# A nanobody against a tetratricopeptide repeat protein

An arginine stands out on this bacterial tetratricopeptide repeat protein from Actinomycetes, a positive charge flanked by glutamates near the start of a largely helical surface. The binder is a 117-residue nanobody.

Target: MSEDPRERARGLLEETGVVPPVAAREVKKVKRWLLPLARDGDVEAQILLGAIELEIEGKPKAARGWFESAAQQGDAAAKRSLGHLYANGLGVRQNLAKAAALFREAAADADPFAMFNLAALNDRADGAYATFEETLRLLEGAAVAGIPVAMSKLGDMLARVDRDDEAVEWYLKAAELGHVGAMLALGCWARDGIIGSPDNVQAVRWFLGMVQAGDNEGIQCAFKLARVMSATDVREAARLAGRPDLGEALLESTRARRPEPRP

Starting nanobody: EVQLVESGGGLVQPGRSLTLSCAASGFLSRFNFVGWYRQAPGKQRELVAAINNGVPNYADSVKGRFTISRDNAKNSIYLQMNSLRPEDTALYYCAAAYRGLLNYLYWGQGTQVTVSS

That arginine is target R10, and binder Y98 and Y106 rest against it. Both belong to CDR3, while CDR1, CDR2 and the framework cover target A110, V144, A145 and K173. Nanobody numbering is sequential along the chain. All structures and effects on binding here are computed, not measured. Each step tests one substitution in the parent sequence, the best design so far.

## Step 1: L102→D

When introduced into this binder, L102→D is predicted to impair binding severely. The CDR3 leucine lies against target L48, whereas the aspartate variant cannot be placed reliably. Burying a carboxylate beside that hydrocarbon is probably too costly. Leucine stays.

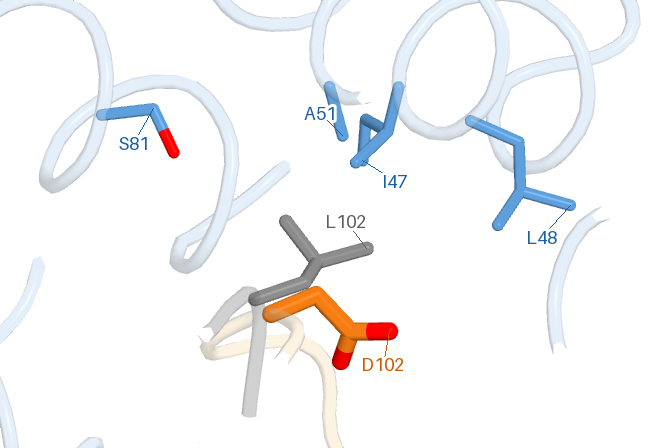
L102→D superimposed near target I47, L48 and A51, with the old side chain gray, the new one orange and target residues blue. The close-ups each come from a single predicted structure, whose polar contacts are dashed; the description keeps to bonds found in a majority of the models.

## Step 2: N57→M

Modelled engagement of the target by the N57→M variant wanes sharply. In CDR2, N57 touches target V144 and hydrogen-bonds to target K173. Methionine is a poor partner for lysine, which may be why no convincing complex emerges. Asparagine is kept.

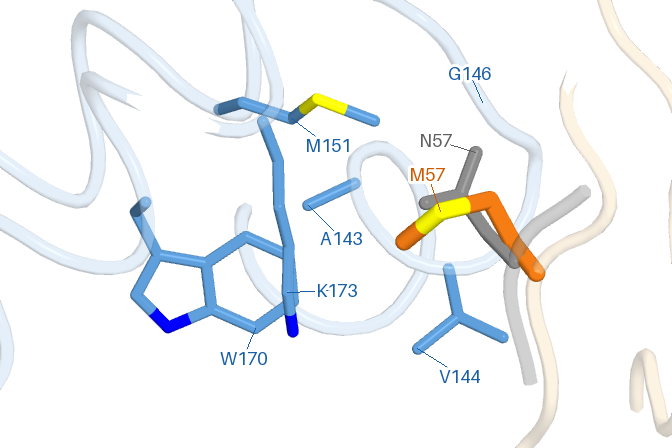
N57→M near target V144, M151, W170 and K173.

## Step 3: L101→I

L101→I, compared with the parent sequence, is predicted to enhance affinity. This CDR3 side chain shifts its contact from target E55 to target L13. Isoleucine branches closer to the backbone, and that shape plausibly helps it meet a nonpolar partner. I101 is carried forward.

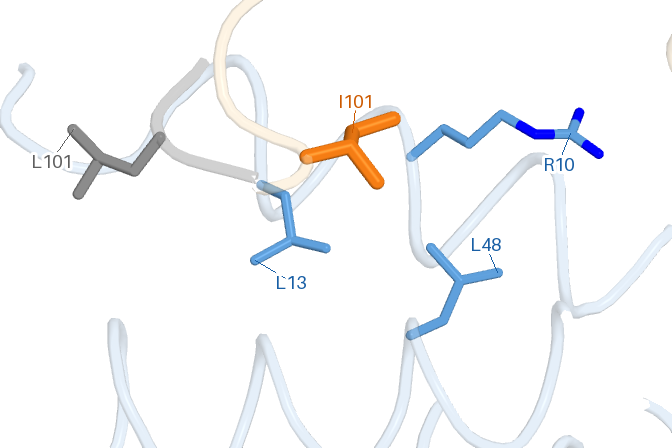
L101→I superimposed near target R10, L13 and L48.

## Step 4: Y106→N

The computed affinity conferred by Y106→N trails far behind that of the parent sequence. The CDR3 tyrosine hydrogen-bonds to target R10 and E44 and leans on the latter. Asparagine is presumably too short to bridge them, and the variant finds no dependable position. Tyrosine remains.

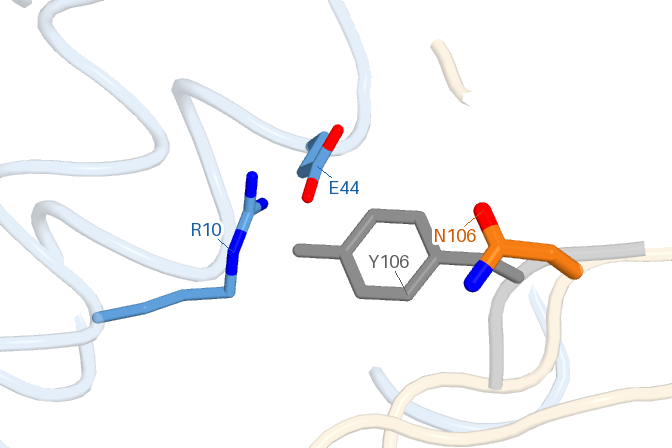
Y106→N beside target R10 and E44.

## Step 5: N32→L

Introducing N32→L into CDR1 is expected to impair binding greatly. Neither residue makes a lasting contact with the target, so the contacts do not explain the loss; an effect on loop shape is possible. N32 stays.

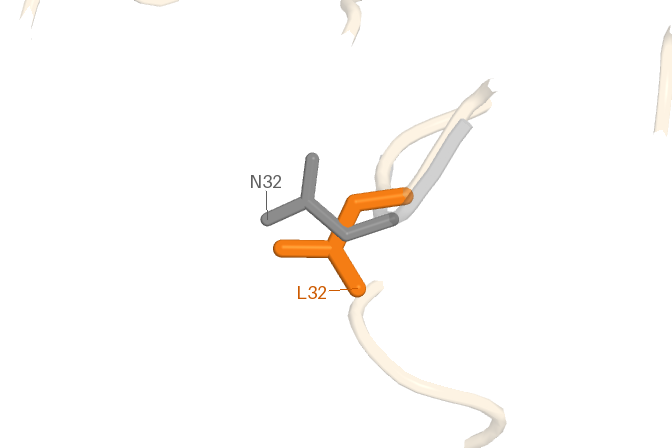
N32→L, with no target residue close enough to draw.

## Step 6: N57→P

Engagement by the N57→P variant is predicted to fall steeply. Proline removes the amide that bonds to target K173 and also constrains the CDR2 backbone. Either could account for the lack of a well-defined complex, and the substitution is dropped.

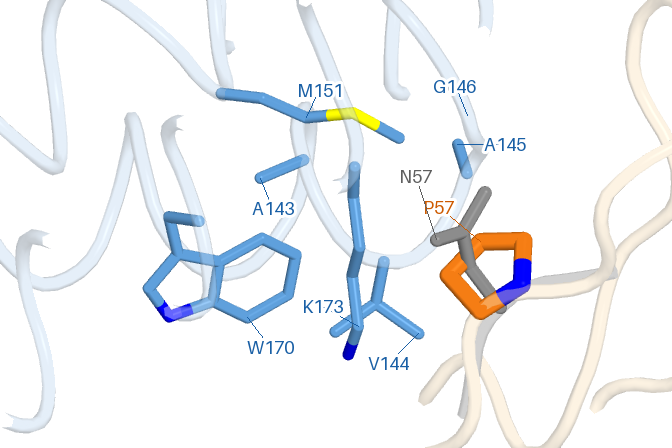
N57→P near target V144, A145 and K173.

## Step 7: G100→R

G100→R is predicted to leave affinity about where it is. The CDR3 glycine has no persistent partner, whereas arginine lies along target L13 and E14 and hydrogen-bonds to the E14 backbone. Binder I101 also reaches target L48. The cost of ordering a long side chain may cancel these gains. Glycine is retained.

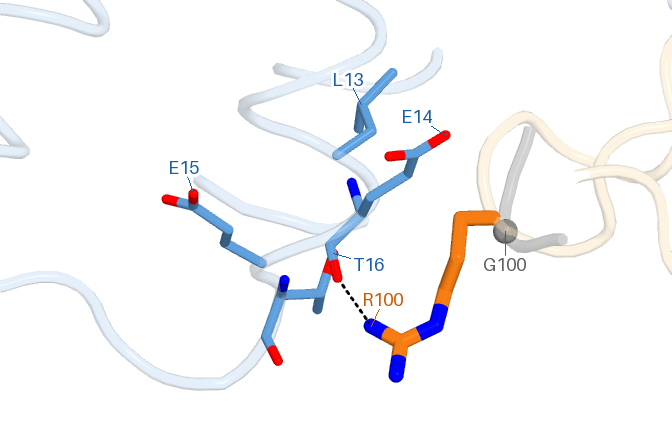
G100→R alongside target L13, E14, E15 and T16.

## Step 8: N103→F

The predicted affinity conferred by N103→F exceeds that of the parent sequence. This CDR3 position keeps its backbone hydrogen bond to target R80 and now covers target P112 as well as F113, a ring-lined surface likely to suit phenylalanine.

Nearby, binder I101 gains a backbone-to-backbone hydrogen bond with target L13, which binder L102 now touches too. These gains apparently outweigh the loss of L102's backbone bond to target R80 and of binder N52's contact with target G146. F103 joins I101 in the parent sequence.

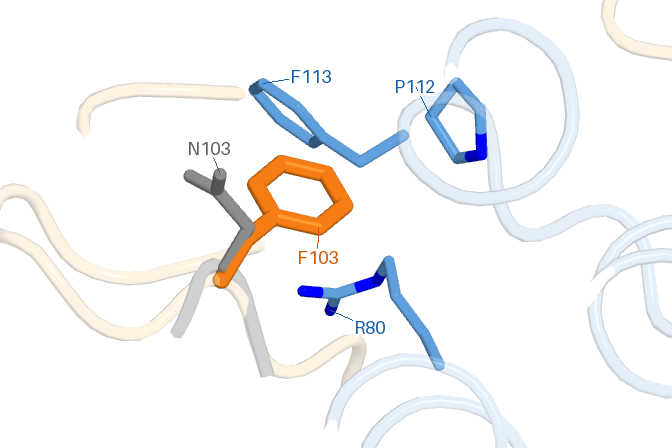
N103→F beside target R80, P112 and F113.

## Step 9: Y98→D

Placed in CDR3, Y98→D greatly impairs modelled binding. Aspartate still touches target R10 and even forms a salt bridge with it. Neighbouring residues gain some contacts, but binder I101 loses its bond to target L13, and binder L102 leaves target A51. Charge pairing seems a poor replacement for the ring's support of the loop, so Y98 stays.

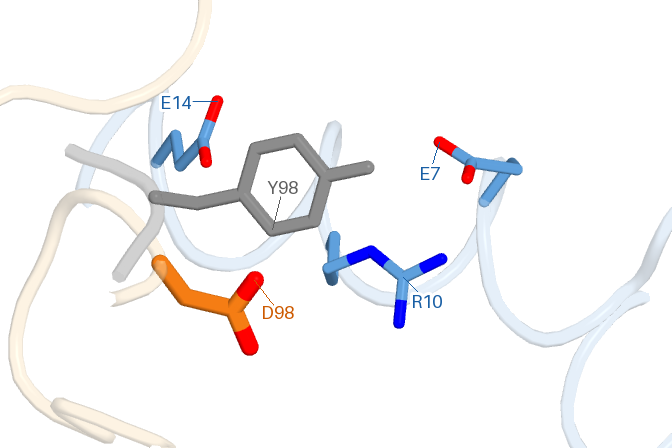
Y98→D near target E7, R10 and E14.

## Step 10: N57→W

Computed engagement by the N57→W variant drops sharply, with no trustworthy placement on the target. The indole is probably too bulky to reproduce asparagine's fit against target V144 and K173. Methionine, proline and tryptophan all lack the small amide, which suggests a common cause. N57 is kept.

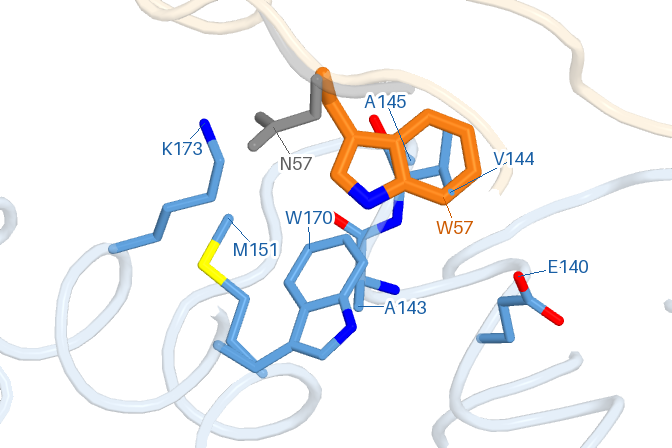
N57→W superimposed near target V144, W170 and K173.

## Step 11: Y98→I

Y98→I, compared with the parent sequence, is predicted to reduce affinity greatly. Isoleucine maintains contact with target R10, yet binder I101 loses its backbone bond to target L13 and binder L102 no longer touches that leucine. Hydrophobicity alone appears insufficient, and tyrosine remains.

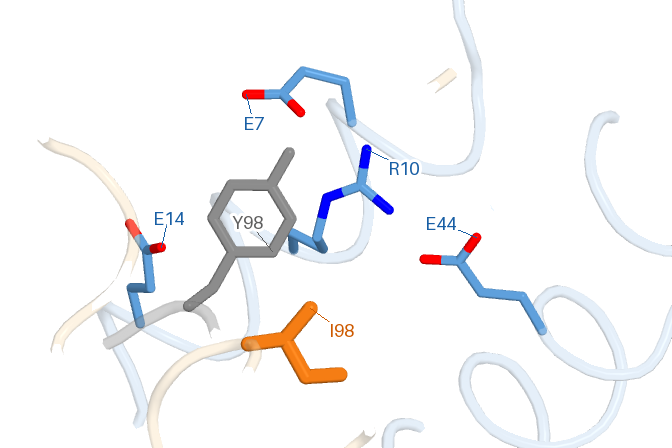
Y98→I near target E7, R10, E14 and E44.

## Step 12: Y58→L

The expected affinity with Y58→L trails that of the parent sequence. Either side chain at this CDR2 position only grazes target V144 and W170, leaving the decline unexplained by contacts. Y58 stays.

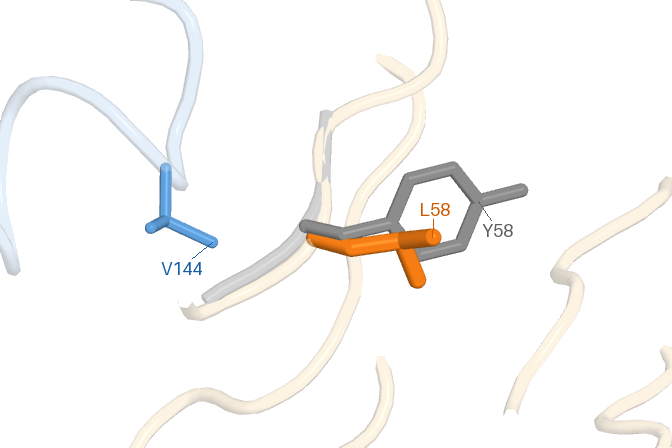
Y58→L beside target V144.

## Step 13: F103→M

In this binder, F103→M is predicted to weaken binding severely. Methionine keeps the backbone bond to target R80 and the contact with target F113 but misses P112. Binder L102 regains its bond to R80, while the target L13 contacts that came with phenylalanine disappear. The pattern resembles asparagine's, suggesting that the flat ring helps seat the loop. F103 is retained.

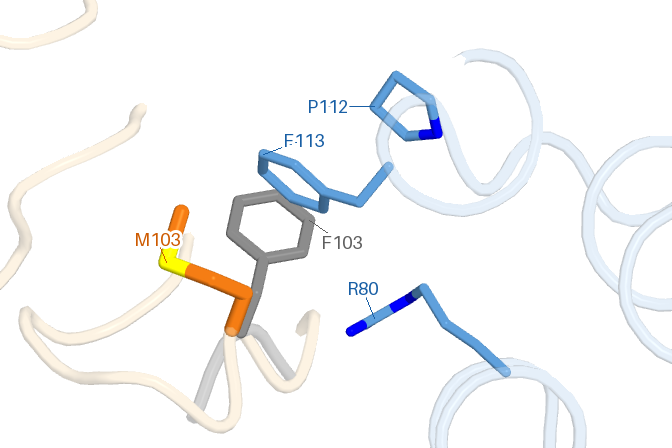
F103→M beside target R80, P112 and F113.

## Step 14: Y98→S

Modelled engagement by the Y98→S variant wanes. Serine merely brushes target R10 and E14; binder I101 loses its bond to target L13, and binder L102 leaves target L13 and A51. Every replacement tried for Y98 breaks that I101 bond, though the contacts do not show why serine costs less. Tyrosine stays.

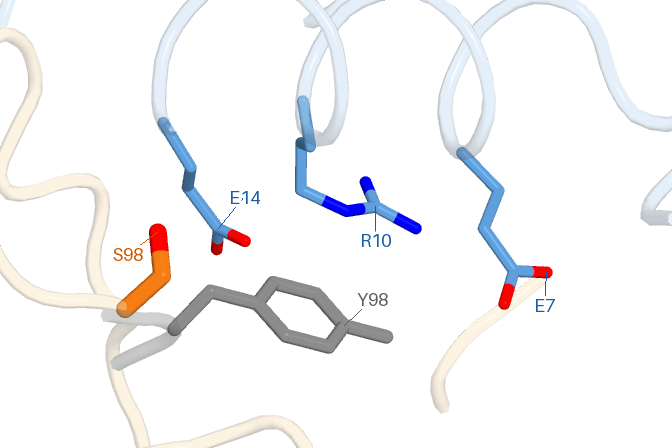
Y98→S near target E7, R10 and E14.

## Step 15: F33→Y

F33→Y is predicted to reduce affinity relative to the parent sequence. Both CDR1 rings sit on target A145, but the variant loses the hydrogen bond from framework Y37 to the backbone of target A110. The added hydroxyl may nudge this face of the nanobody out of position. Phenylalanine is kept.

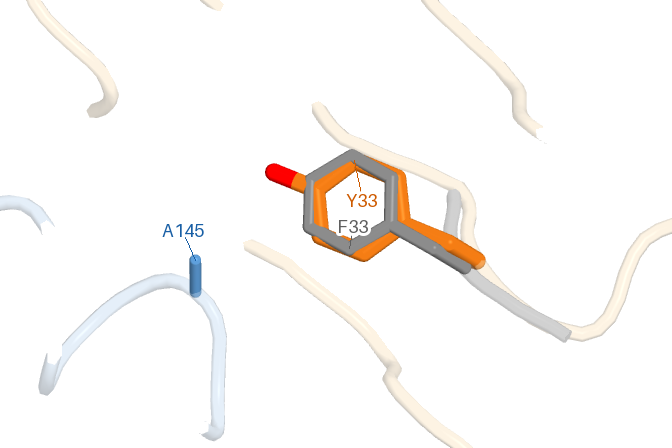
F33→Y beside target A145.

## Step 16: R99→N

The computed affinity conferred by R99→N falls below that of the parent sequence. The CDR3 arginine only skims target E14, and asparagine has no consistent partner. Binder L102 and Y104 gain contacts with target L48 and D75, respectively, but target L13 loses its bond to I101 and its packing with L102. R99 may help orient the loop, and it remains.

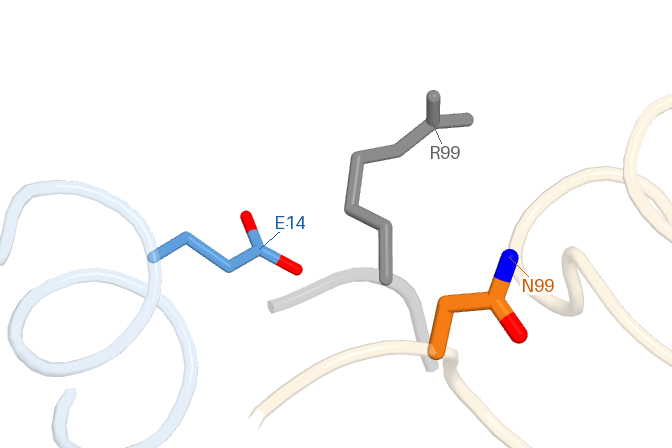
R99→N near target E14.

## The resulting design

The best design carries L101→I and N103→F. It is predicted to bind far better than the starting nanobody, with moderate confidence in the modelled interface.

Final nanobody: EVQLVESGGGLVQPGRSLTLSCAASGFLSRFNFVGWYRQAPGKQRELVAAINNGVPNYADSVKGRFTISRDNAKNSIYLQMNSLRPEDTALYYCAAAYRGILFYLYWGQGTQVTVSS

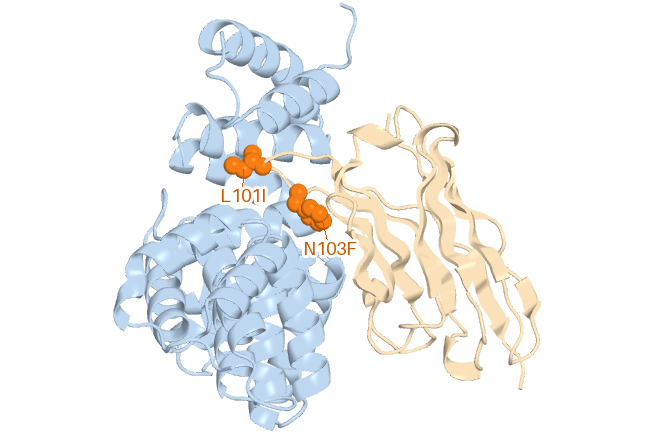
The final complex, with the target pale blue, the binder pale orange and the side chains from L101→I and N103→F as orange spheres.

## What this target wants

The predictions favor a largely hydrophobic CDR3: isoleucine at 101 against target L13, leucine at 102 among target L13, I47 and A51, and phenylalanine at 103 over target P112 and F113. Around target R10 they favor tyrosines, with binder Y98 supplying packing and Y106 bridging to target E44. Outside CDR3, they prefer the small amide of binder N57 beside target K173 and the plain ring of binder F33 on target A145.

They disfavor a negative charge at binder 102, nonaromatic replacements at 98, 103 and 106, and nonpolar ones at 57. Binder N32, Y58 and R99 are also worth keeping, despite little or no direct contact. An added salt bridge or hydrogen bond need not raise predicted affinity, and every variant that loses the backbone bond between binder I101 and target L13 fares worse.